Researcher: A tryptophan set among aspartates marks one end of a largely helical site on our target, a DUF4298 domain-containing protein from Dermacoccus.

The target sequence is: MSTDATNSSASEPLKTGRDQSTLDAVEHDTARIARFTSGLRTMDARFSEFDAYYRGAWSADRDDEDAPNLAVTGEDYPWDALNDYLDALRELLRVATELQTRERRP

The starting design, a 77-residue minibinder, is: STEEERIARLRRERAQLAALMKVLEKEIADLQEEFREFAANGGSPRKARKVGRAIALLEEILERLRKAHERVTAKLQ

Backbone model:
Amino acid sequence: MSTDATNSSASEPLKTGRDQSTLDAVEHDTARIARFTSGLRTMDARFSEFDAYYRGAWSADRDDEDAPNLAVTGEDYPWDALNDYLDALRELLRVATELQTRERRP
Amino acid sequence: STEEERIARLRRERAQLAALMKVLEKEIADLQEEFREFAANGGSPRKARKVGRAIALLEEILERLRKAHERVTAKLQ
Repeated sequence: MSTDATNSSASEPLKTGRDQSTLDAVEHDTARIARFTSGLRTMDARFSEFDAYYRGAWSADRDDEDAPNLAVTGEDYPWDALNDYLDALRELLRVATELQTRERRP
Repeated sequence: STEEERIARLRRERAQLAALMKVLEKEIADLQEEFREFAANGGSPRKARKVGRAIALLEEILERLRKAHERVTAKLQ
């Protein structure tokens, strides 16, 4: 009854199936990257709208007792939100640059 | 020729790397000005630290681009 130890010899069929599964994963991940990338323009439009408000009218609205400006509270919150967005883009750029410029394994 | 096509591709890659490096150098310069404003007396040390980390991250990216630019330049020689 030595049926169990021979199971390791199945690597040839699994090897072919594994290579196809890896290709499928790469194609799937490519599509995910493309979808995220195409969405970046919409994200930029919303960021730019708030950034223009912050650099333009925000300080006048904050000091104006008649302005209904409840969406921004505290002096630092808008700055932190804009900065966090930019930091996220910088980290995305850092990782993408690393992946594109790293030395490939031999 | 195929060699002329290879050289043209490498020159385009080098130009693209240089263009991106120039964009990042300008962003770093802008951030350095912002850092000085926050680090000054009466500024914001917390914001200065955040801006300083952003500068360091962009400098890391620039170093990777510089190395890639050097590799492409070596292939053109």

How do they meet?

Modeller: Every structure and binding outcome here is a computed prediction, not a measurement. The binder's second helix runs along the site, supported by its first. Its Arg46, Lys47 and Lys50 face the target's Asp76, Trp79 and Asp80. Farther along, mostly nonpolar binder side chains cover the target from Arg90 to Thr101. In what follows, residues numbered 75 or higher are the target's, and lower numbers are the binder's.

Researcher: Each step mutates the incumbent, the best design so far. After L24I, R46F and L57I, how well does this binder bind?

Modeller: Probably less well than before. The binder's Arg46 pairs with target Asp76 and Asp80, whereas uncharged phenylalanine only grazes Asp80. Ile24 loosens against target Leu93, while Ile57 keeps leucine's partners. The lost salt bridges seem the likeliest cost.

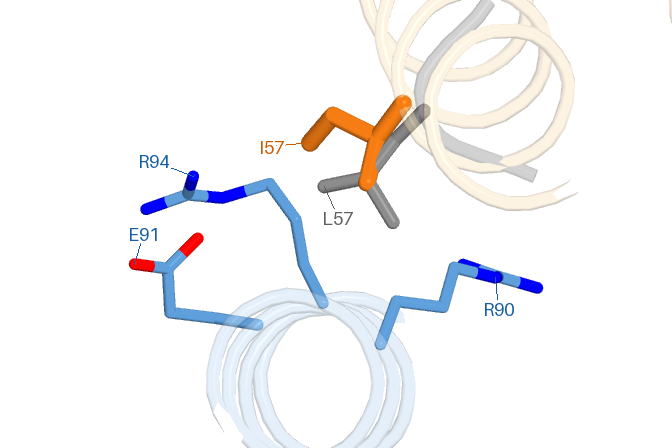
L57I is shown near target Arg90, Glu91 and Arg94, with the old side chain gray, the new one orange and the target's residues blue. Only one of the repeated predictions is pictured each time, with dashes for its possible hydrogen bonds; the text goes by what most predictions agree on, which may be fewer bonds.

Researcher: Any binding benefit from E27R, L58F and R64H?

Modeller: None. They are a large predicted liability, and the variant has no reliable placement. The binder's Glu27 pairs with target Arg90 in the incumbent, so reversing its charge may bring repulsion, though the other mutations also alter interface residues.

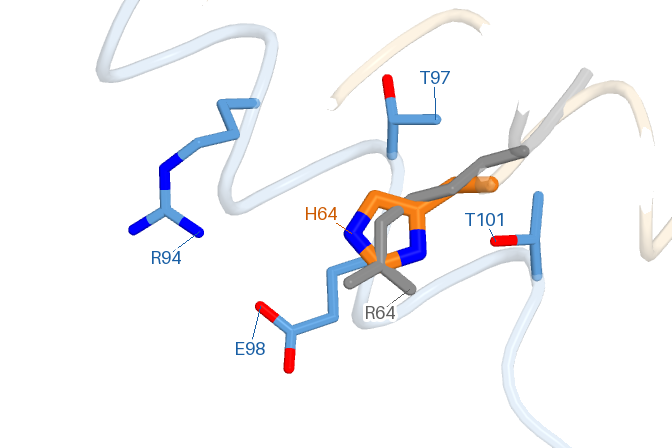
R64H is shown with target Arg94, Thr97, Glu98 and Thr101.

Researcher: Say whether E13K, K50R and H69Y raise binding.

Modeller: They do in the prediction, and this becomes the incumbent. Arg50 keeps lysine's contacts with target Trp79 and Asp80, adds salt bridges to Asp84 and Asp87, and lies against Asn83, hydrogen bonding to its backbone. Arginine's broad, charged tip seems suited to this cluster of acids. Positions 13 and 69 make no lasting target contact, although their contribution can't be excluded.

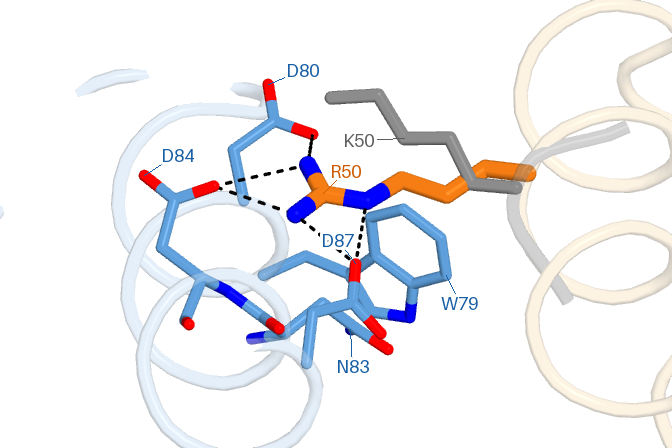
K50R is shown with target Trp79, Asp80, Asn83, Asp84 and Asp87.

Researcher: How well does it bind after L31Y, K47A and L65K?

Modeller: Probably far less well, with no trustworthy bound structure. Alanine cannot replace Lys47's salt bridge to target Asp76, and Lys65 puts a charge where leucine rests on target Thr97. Either could hurt, as could a bulkier residue at 31, near target Arg90.

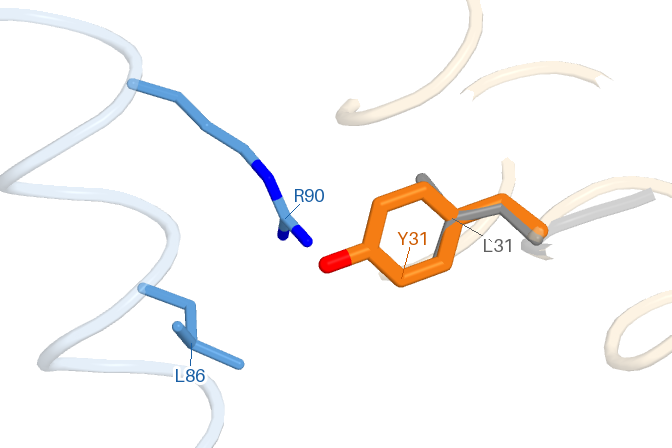
L31Y is shown near target Leu86 and Arg90, with the variant laid onto the earlier design's pose.

Researcher: Is there any benefit from E27V and F38W?

Modeller: None; predicted binding falls sharply. Val27 gives up the salt bridge to target Arg90, and Trp38 loses phenylalanine's contact with target Trp79, so a bigger ring need not pack better. The incumbent's bridge from Glu60 to target Arg94 also disappears.

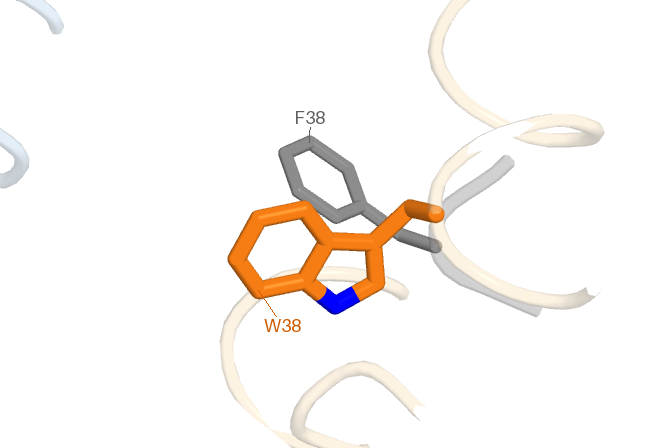
F38W is shown with the old binder laid onto the new pose and no target residue close enough to draw.

Researcher: Do K47G, I61L and R64G raise binding?

Modeller: They don't; they are expected to lower it greatly, and the binder's position becomes uncertain. The glycines remove side chains that meet target Asp76 and Trp79 at one end and Thr97, Glu98 and Thr101 at the other. They may also loosen the helix. The effect of I61L can't be separated.

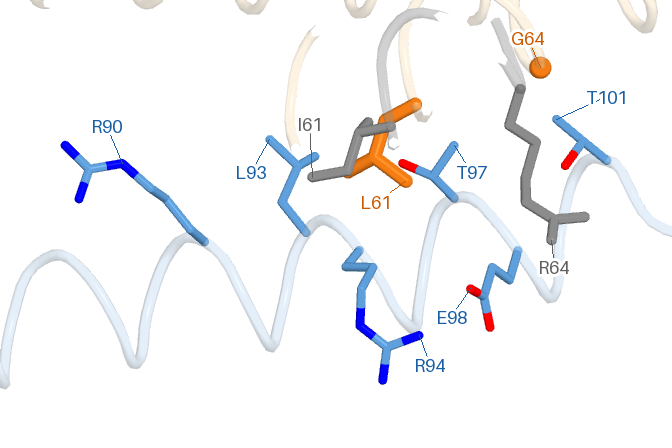
I61L and R64G are shown with target Leu93, Arg94, Thr97 and Glu98.

Researcher: After E27D, K47M and L65V, how well does it bind?

Modeller: Probably much less well. Asp27 still pairs with target Arg90, but Met47 keeps only the Trp79 contact, losing Asp76, and the shorter Val65 hardly reaches Thr97. The binder's Ala54 contact and Glu60 salt bridge go too, suggesting a wider shift.

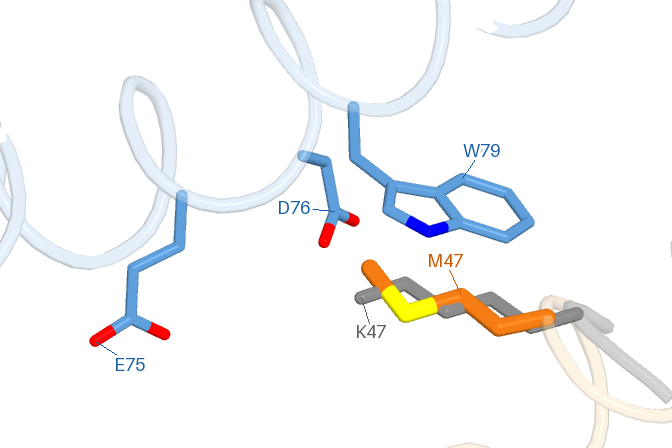
K47M is shown with target Glu75, Asp76 and Trp79.

Researcher: Any binding benefit from R50H, L57V and R64Q?

Modeller: None. The set is a predicted liability. His50 stays against target Trp79 and Asn83, but a hydrogen bond to Asp87 replaces arginine's salt bridges, plausibly because histidine is shorter and mostly neutral. Val57 and Gln64 only brush the target.

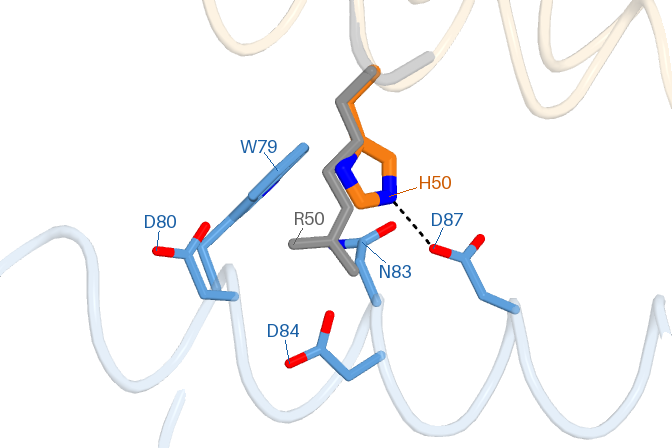
R50H is shown with target Trp79, Asp80, Asn83, Asp84 and Asp87.

Researcher: Say whether R50Q and L58T raise binding.

Modeller: They don't; modelled binding drops steeply, and no dependable arrangement emerges. Gln50 offers the target's aspartates no positive charge, while Thr58 has less nonpolar surface than leucine to lay against target Arg90. Both may matter.

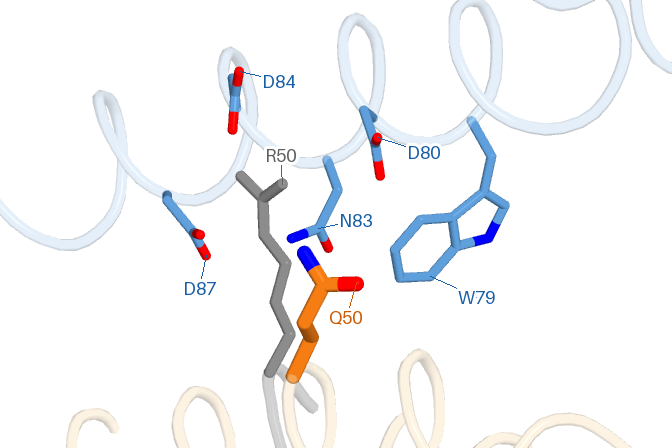
R50Q is shown with target Trp79, Asp80, Asn83, Asp84 and Asp87.

Researcher: How does it bind after R46K, L57Y and I61M?

Modeller: Probably far less well. Tyr57 gains hydrogen bonds to target Glu91 and Arg94, but Lys46 loses Asp76 and Asp80, and Met61 loses Thr97. The binder's Arg64 also leaves Thr97 and sits near the like-charged Arg94, whose bridge to binder Glu60 breaks. The new hydrogen bonds apparently can't repay that disruption.

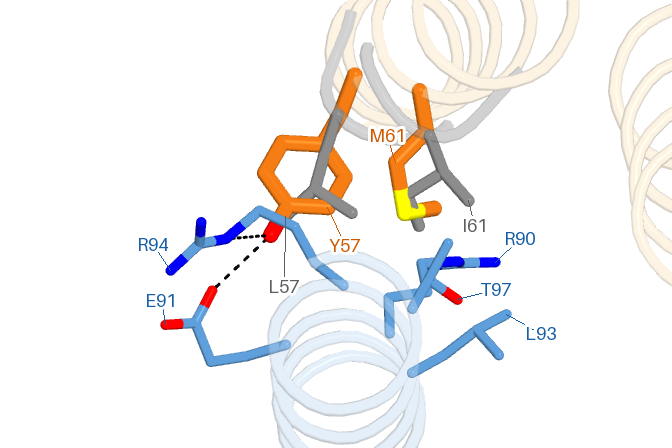
L57Y and I61M are shown with target Arg90, Glu91, Leu93, Arg94 and Thr97.

Researcher: Any benefit from K47Y, A54Q and R71H?

Modeller: None. They carry a heavy predicted cost and leave the complex unresolved. In the incumbent, the small Ala54 sits against target Arg90, where glutamine might crowd. Tyr47 also lacks the charge for target Asp76, and His71 may fall short of the Thr101 backbone.

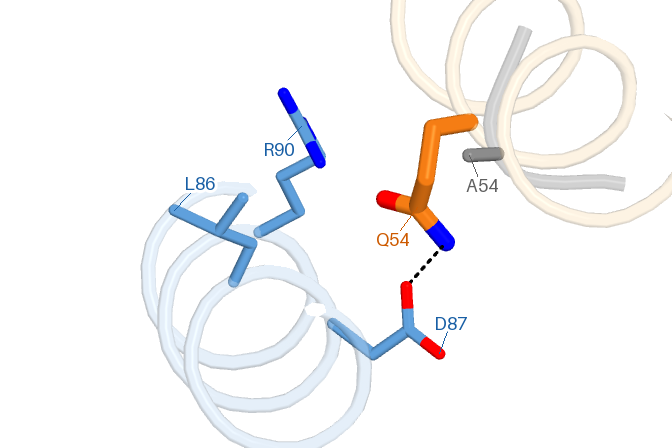
A54Q is shown with target Leu86, Asp87 and Arg90.

Researcher: Do L57V and R64M raise binding?

Modeller: They are predicted to, and both carry forward. Val57 still meets target Arg90 and Arg94. Met64 keeps Thr97 and Glu98 and trades Thr101 for Arg94, while the binder's Arg71 gains contact with Glu103. A flexible, neutral chain may lie beside Arg94 more easily than another arginine does. L57V also appears in the losing set with R50H, so a set's result is no verdict on each member.

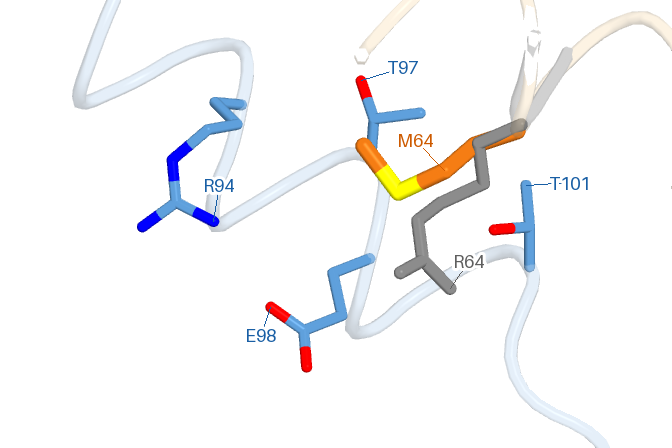
R64M is shown with target Arg94, Thr97, Glu98 and Thr101.

Researcher: After K47Y, L58R and I61Y, how well does it bind?

Modeller: Probably much less well, and it finds no convincing fit. Arg58 would bring positive charge up to target Arg90, and tyrosine may be too large for Ile61's place among target Leu93, Arg94 and Thr97. Lys47's charge is gone as well.

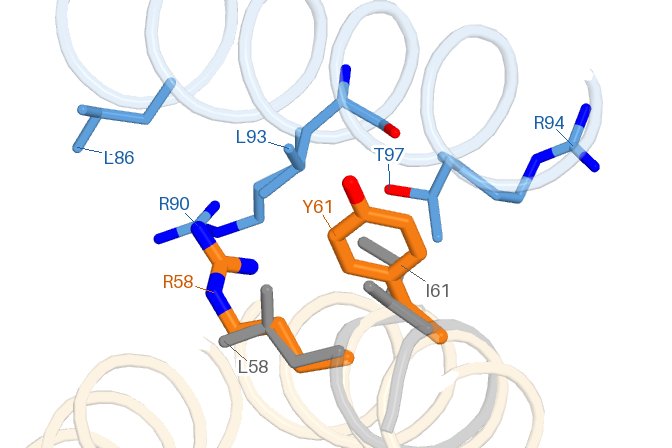
I61Y and L58R are shown near target Arg90, Leu93, Arg94 and Thr97, with the variant laid onto the earlier design's pose.

Researcher: Any binding benefit from L17W, A18G and L58F?

Modeller: Yes, a predicted benefit, making this the incumbent. Trp17 reaches from the first helix to target Thr101, where leucine has no lasting contact. Phe58 stays against target Arg90, and Gly18 remains out of contact. Added aromatic surface may explain the gain, which comes despite losing Glu27's salt bridge to Arg90.

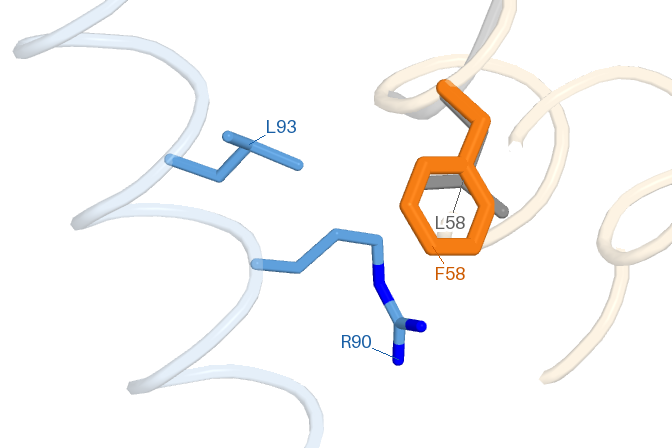
L58F is shown with target Arg90 and Leu93.

Researcher: Say whether M64K, L65P and R71E raise binding.

Modeller: They don't; computed binding is far lower, with no settled pose. Pro65 probably distorts the helix where it meets target Thr97. Like charges may clash too: Lys64 with target Arg94, and Glu71 with target Glu103, the incumbent's salt-bridge partner for Arg71.

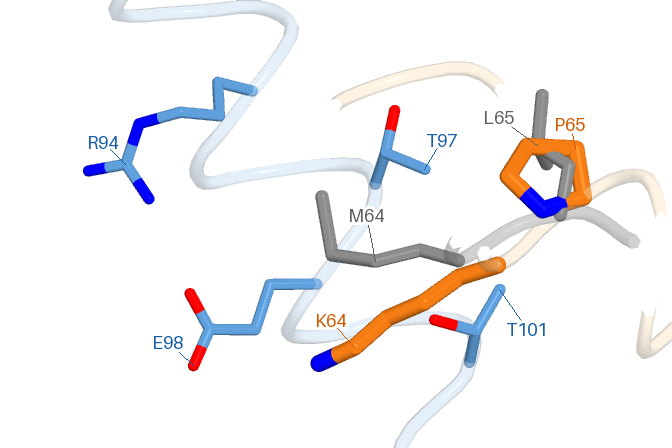
M64K and L65P are shown with target Arg94, Thr97, Glu98 and Thr101.

Researcher: How well does it bind after W17L and M64R?

Modeller: Probably less well than before. Both restore starting residues. Leu17 loses target Thr101, and Arg64 keeps Glu98 but not Arg94 or Thr97. That supports Trp17 and Met64 as a pair, without showing which matters more.

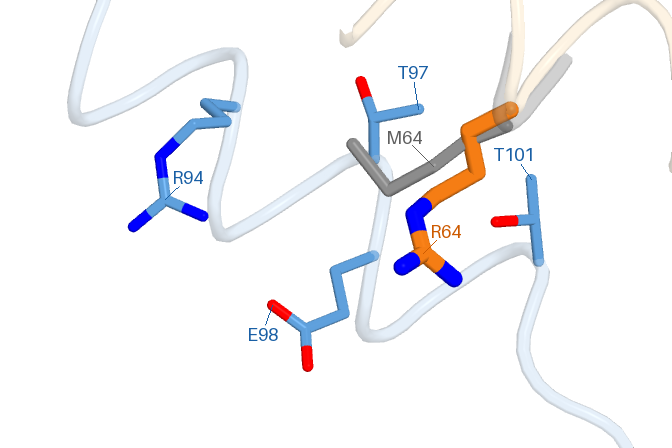
M64R is shown with target Arg94, Thr97, Glu98 and Thr101.

Researcher: Is there a benefit from W17H, K47Y and A54Q?

Modeller: None. This is a severe predicted liability, and the new contacts are too uncertain to read. K47Y and A54Q again suggest lost charge near target Asp76 and crowding near Arg90, while His17 offers Thr101 a smaller ring.

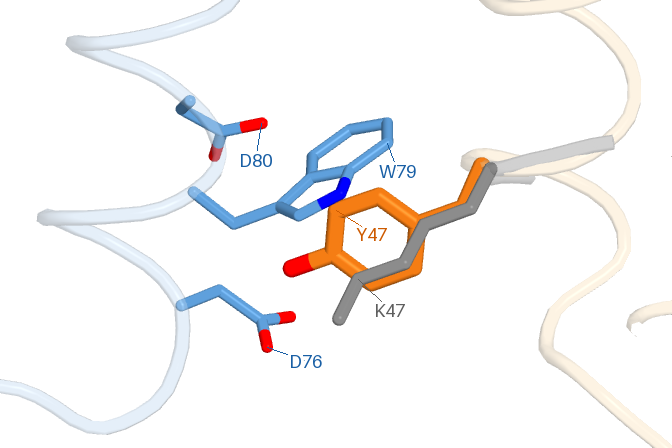
K47Y is shown near target Asp76, Trp79 and Asp80, with the variant laid onto the earlier design's pose.

Researcher: Do K47Y, I61T and M64F raise binding?

Modeller: They don't; they lower it greatly in the prediction. Tyr47 touches target Trp79 but loses Asp76, Thr61 loses Leu93, and Phe64 retains only Glu98. The binder's Phe38 also leaves Trp79, and its Arg50 parts from Asp80, so the disturbance seems to spread.

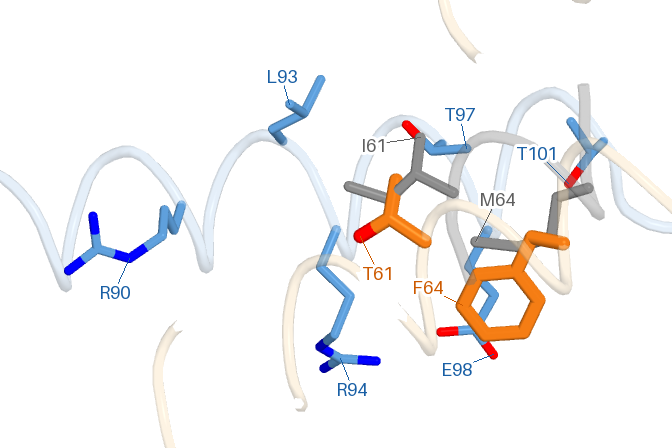
M64F and I61T are shown with target Leu93, Arg94, Thr97 and Glu98.

Researcher: After L24Q, R50K and A68T, how well does it bind?

Modeller: Probably less well. Gln24 and Thr68 keep much the same contacts, but Lys50 holds only target Trp79 and Asp80, giving up Asn83, Asp84 and Asp87. Met64 also slips off target Arg94. This suggests that arginine's shape matters at 50 as well as its charge.

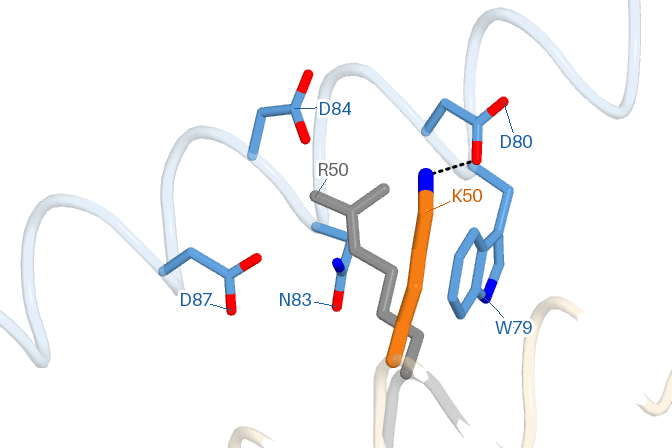
R50K is shown with target Trp79, Asp80, Asn83, Asp84 and Asp87.

Researcher: Which design comes out best overall?

Modeller: The one carrying E13K, L17W, A18G, K50R, L57V, L58F, R64M and H69Y. It is predicted to bind far better than the start, with a confidently modelled interface.

Its sequence is: STEEERIARLRRKRAQWGALMKVLEKEIADLQEEFREFAANGGSPRKARRVGRAIAVFEEILEMLRKAYERVTAKLQ

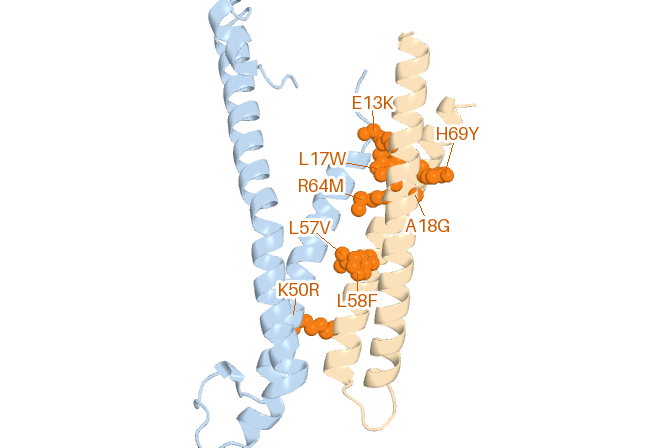
The whole final complex is shown with the target pale blue, the binder pale orange and the side chains that differ from the start as orange spheres.

Researcher: What does this target want from a binder?

Modeller: The mutations come in groups, so individual preferences are inferences. Around the target's Trp79 and its aspartates, the predictions favor long, positive side chains: Arg46, Lys47 and especially Arg50, with Phe38 against the tryptophan.

Along target Arg90, Leu93, Arg94 and Thr97, they favor nonpolar residues of fitting size: small Ala54, then Val57, Phe58, Ile61, flexible Met64 and Leu65, with Glu60 balancing Arg94's charge. At the far end, Trp17 and Ala68 cover target Thr101, while Arg71 bonds to its backbone and pairs with Glu103.

The predictions go against sets that remove positive charge at 46, 47 or 50, add it beside the target's arginines, enlarge Ala54, replace Ile61 or Leu65, or put glycine or proline in the second helix.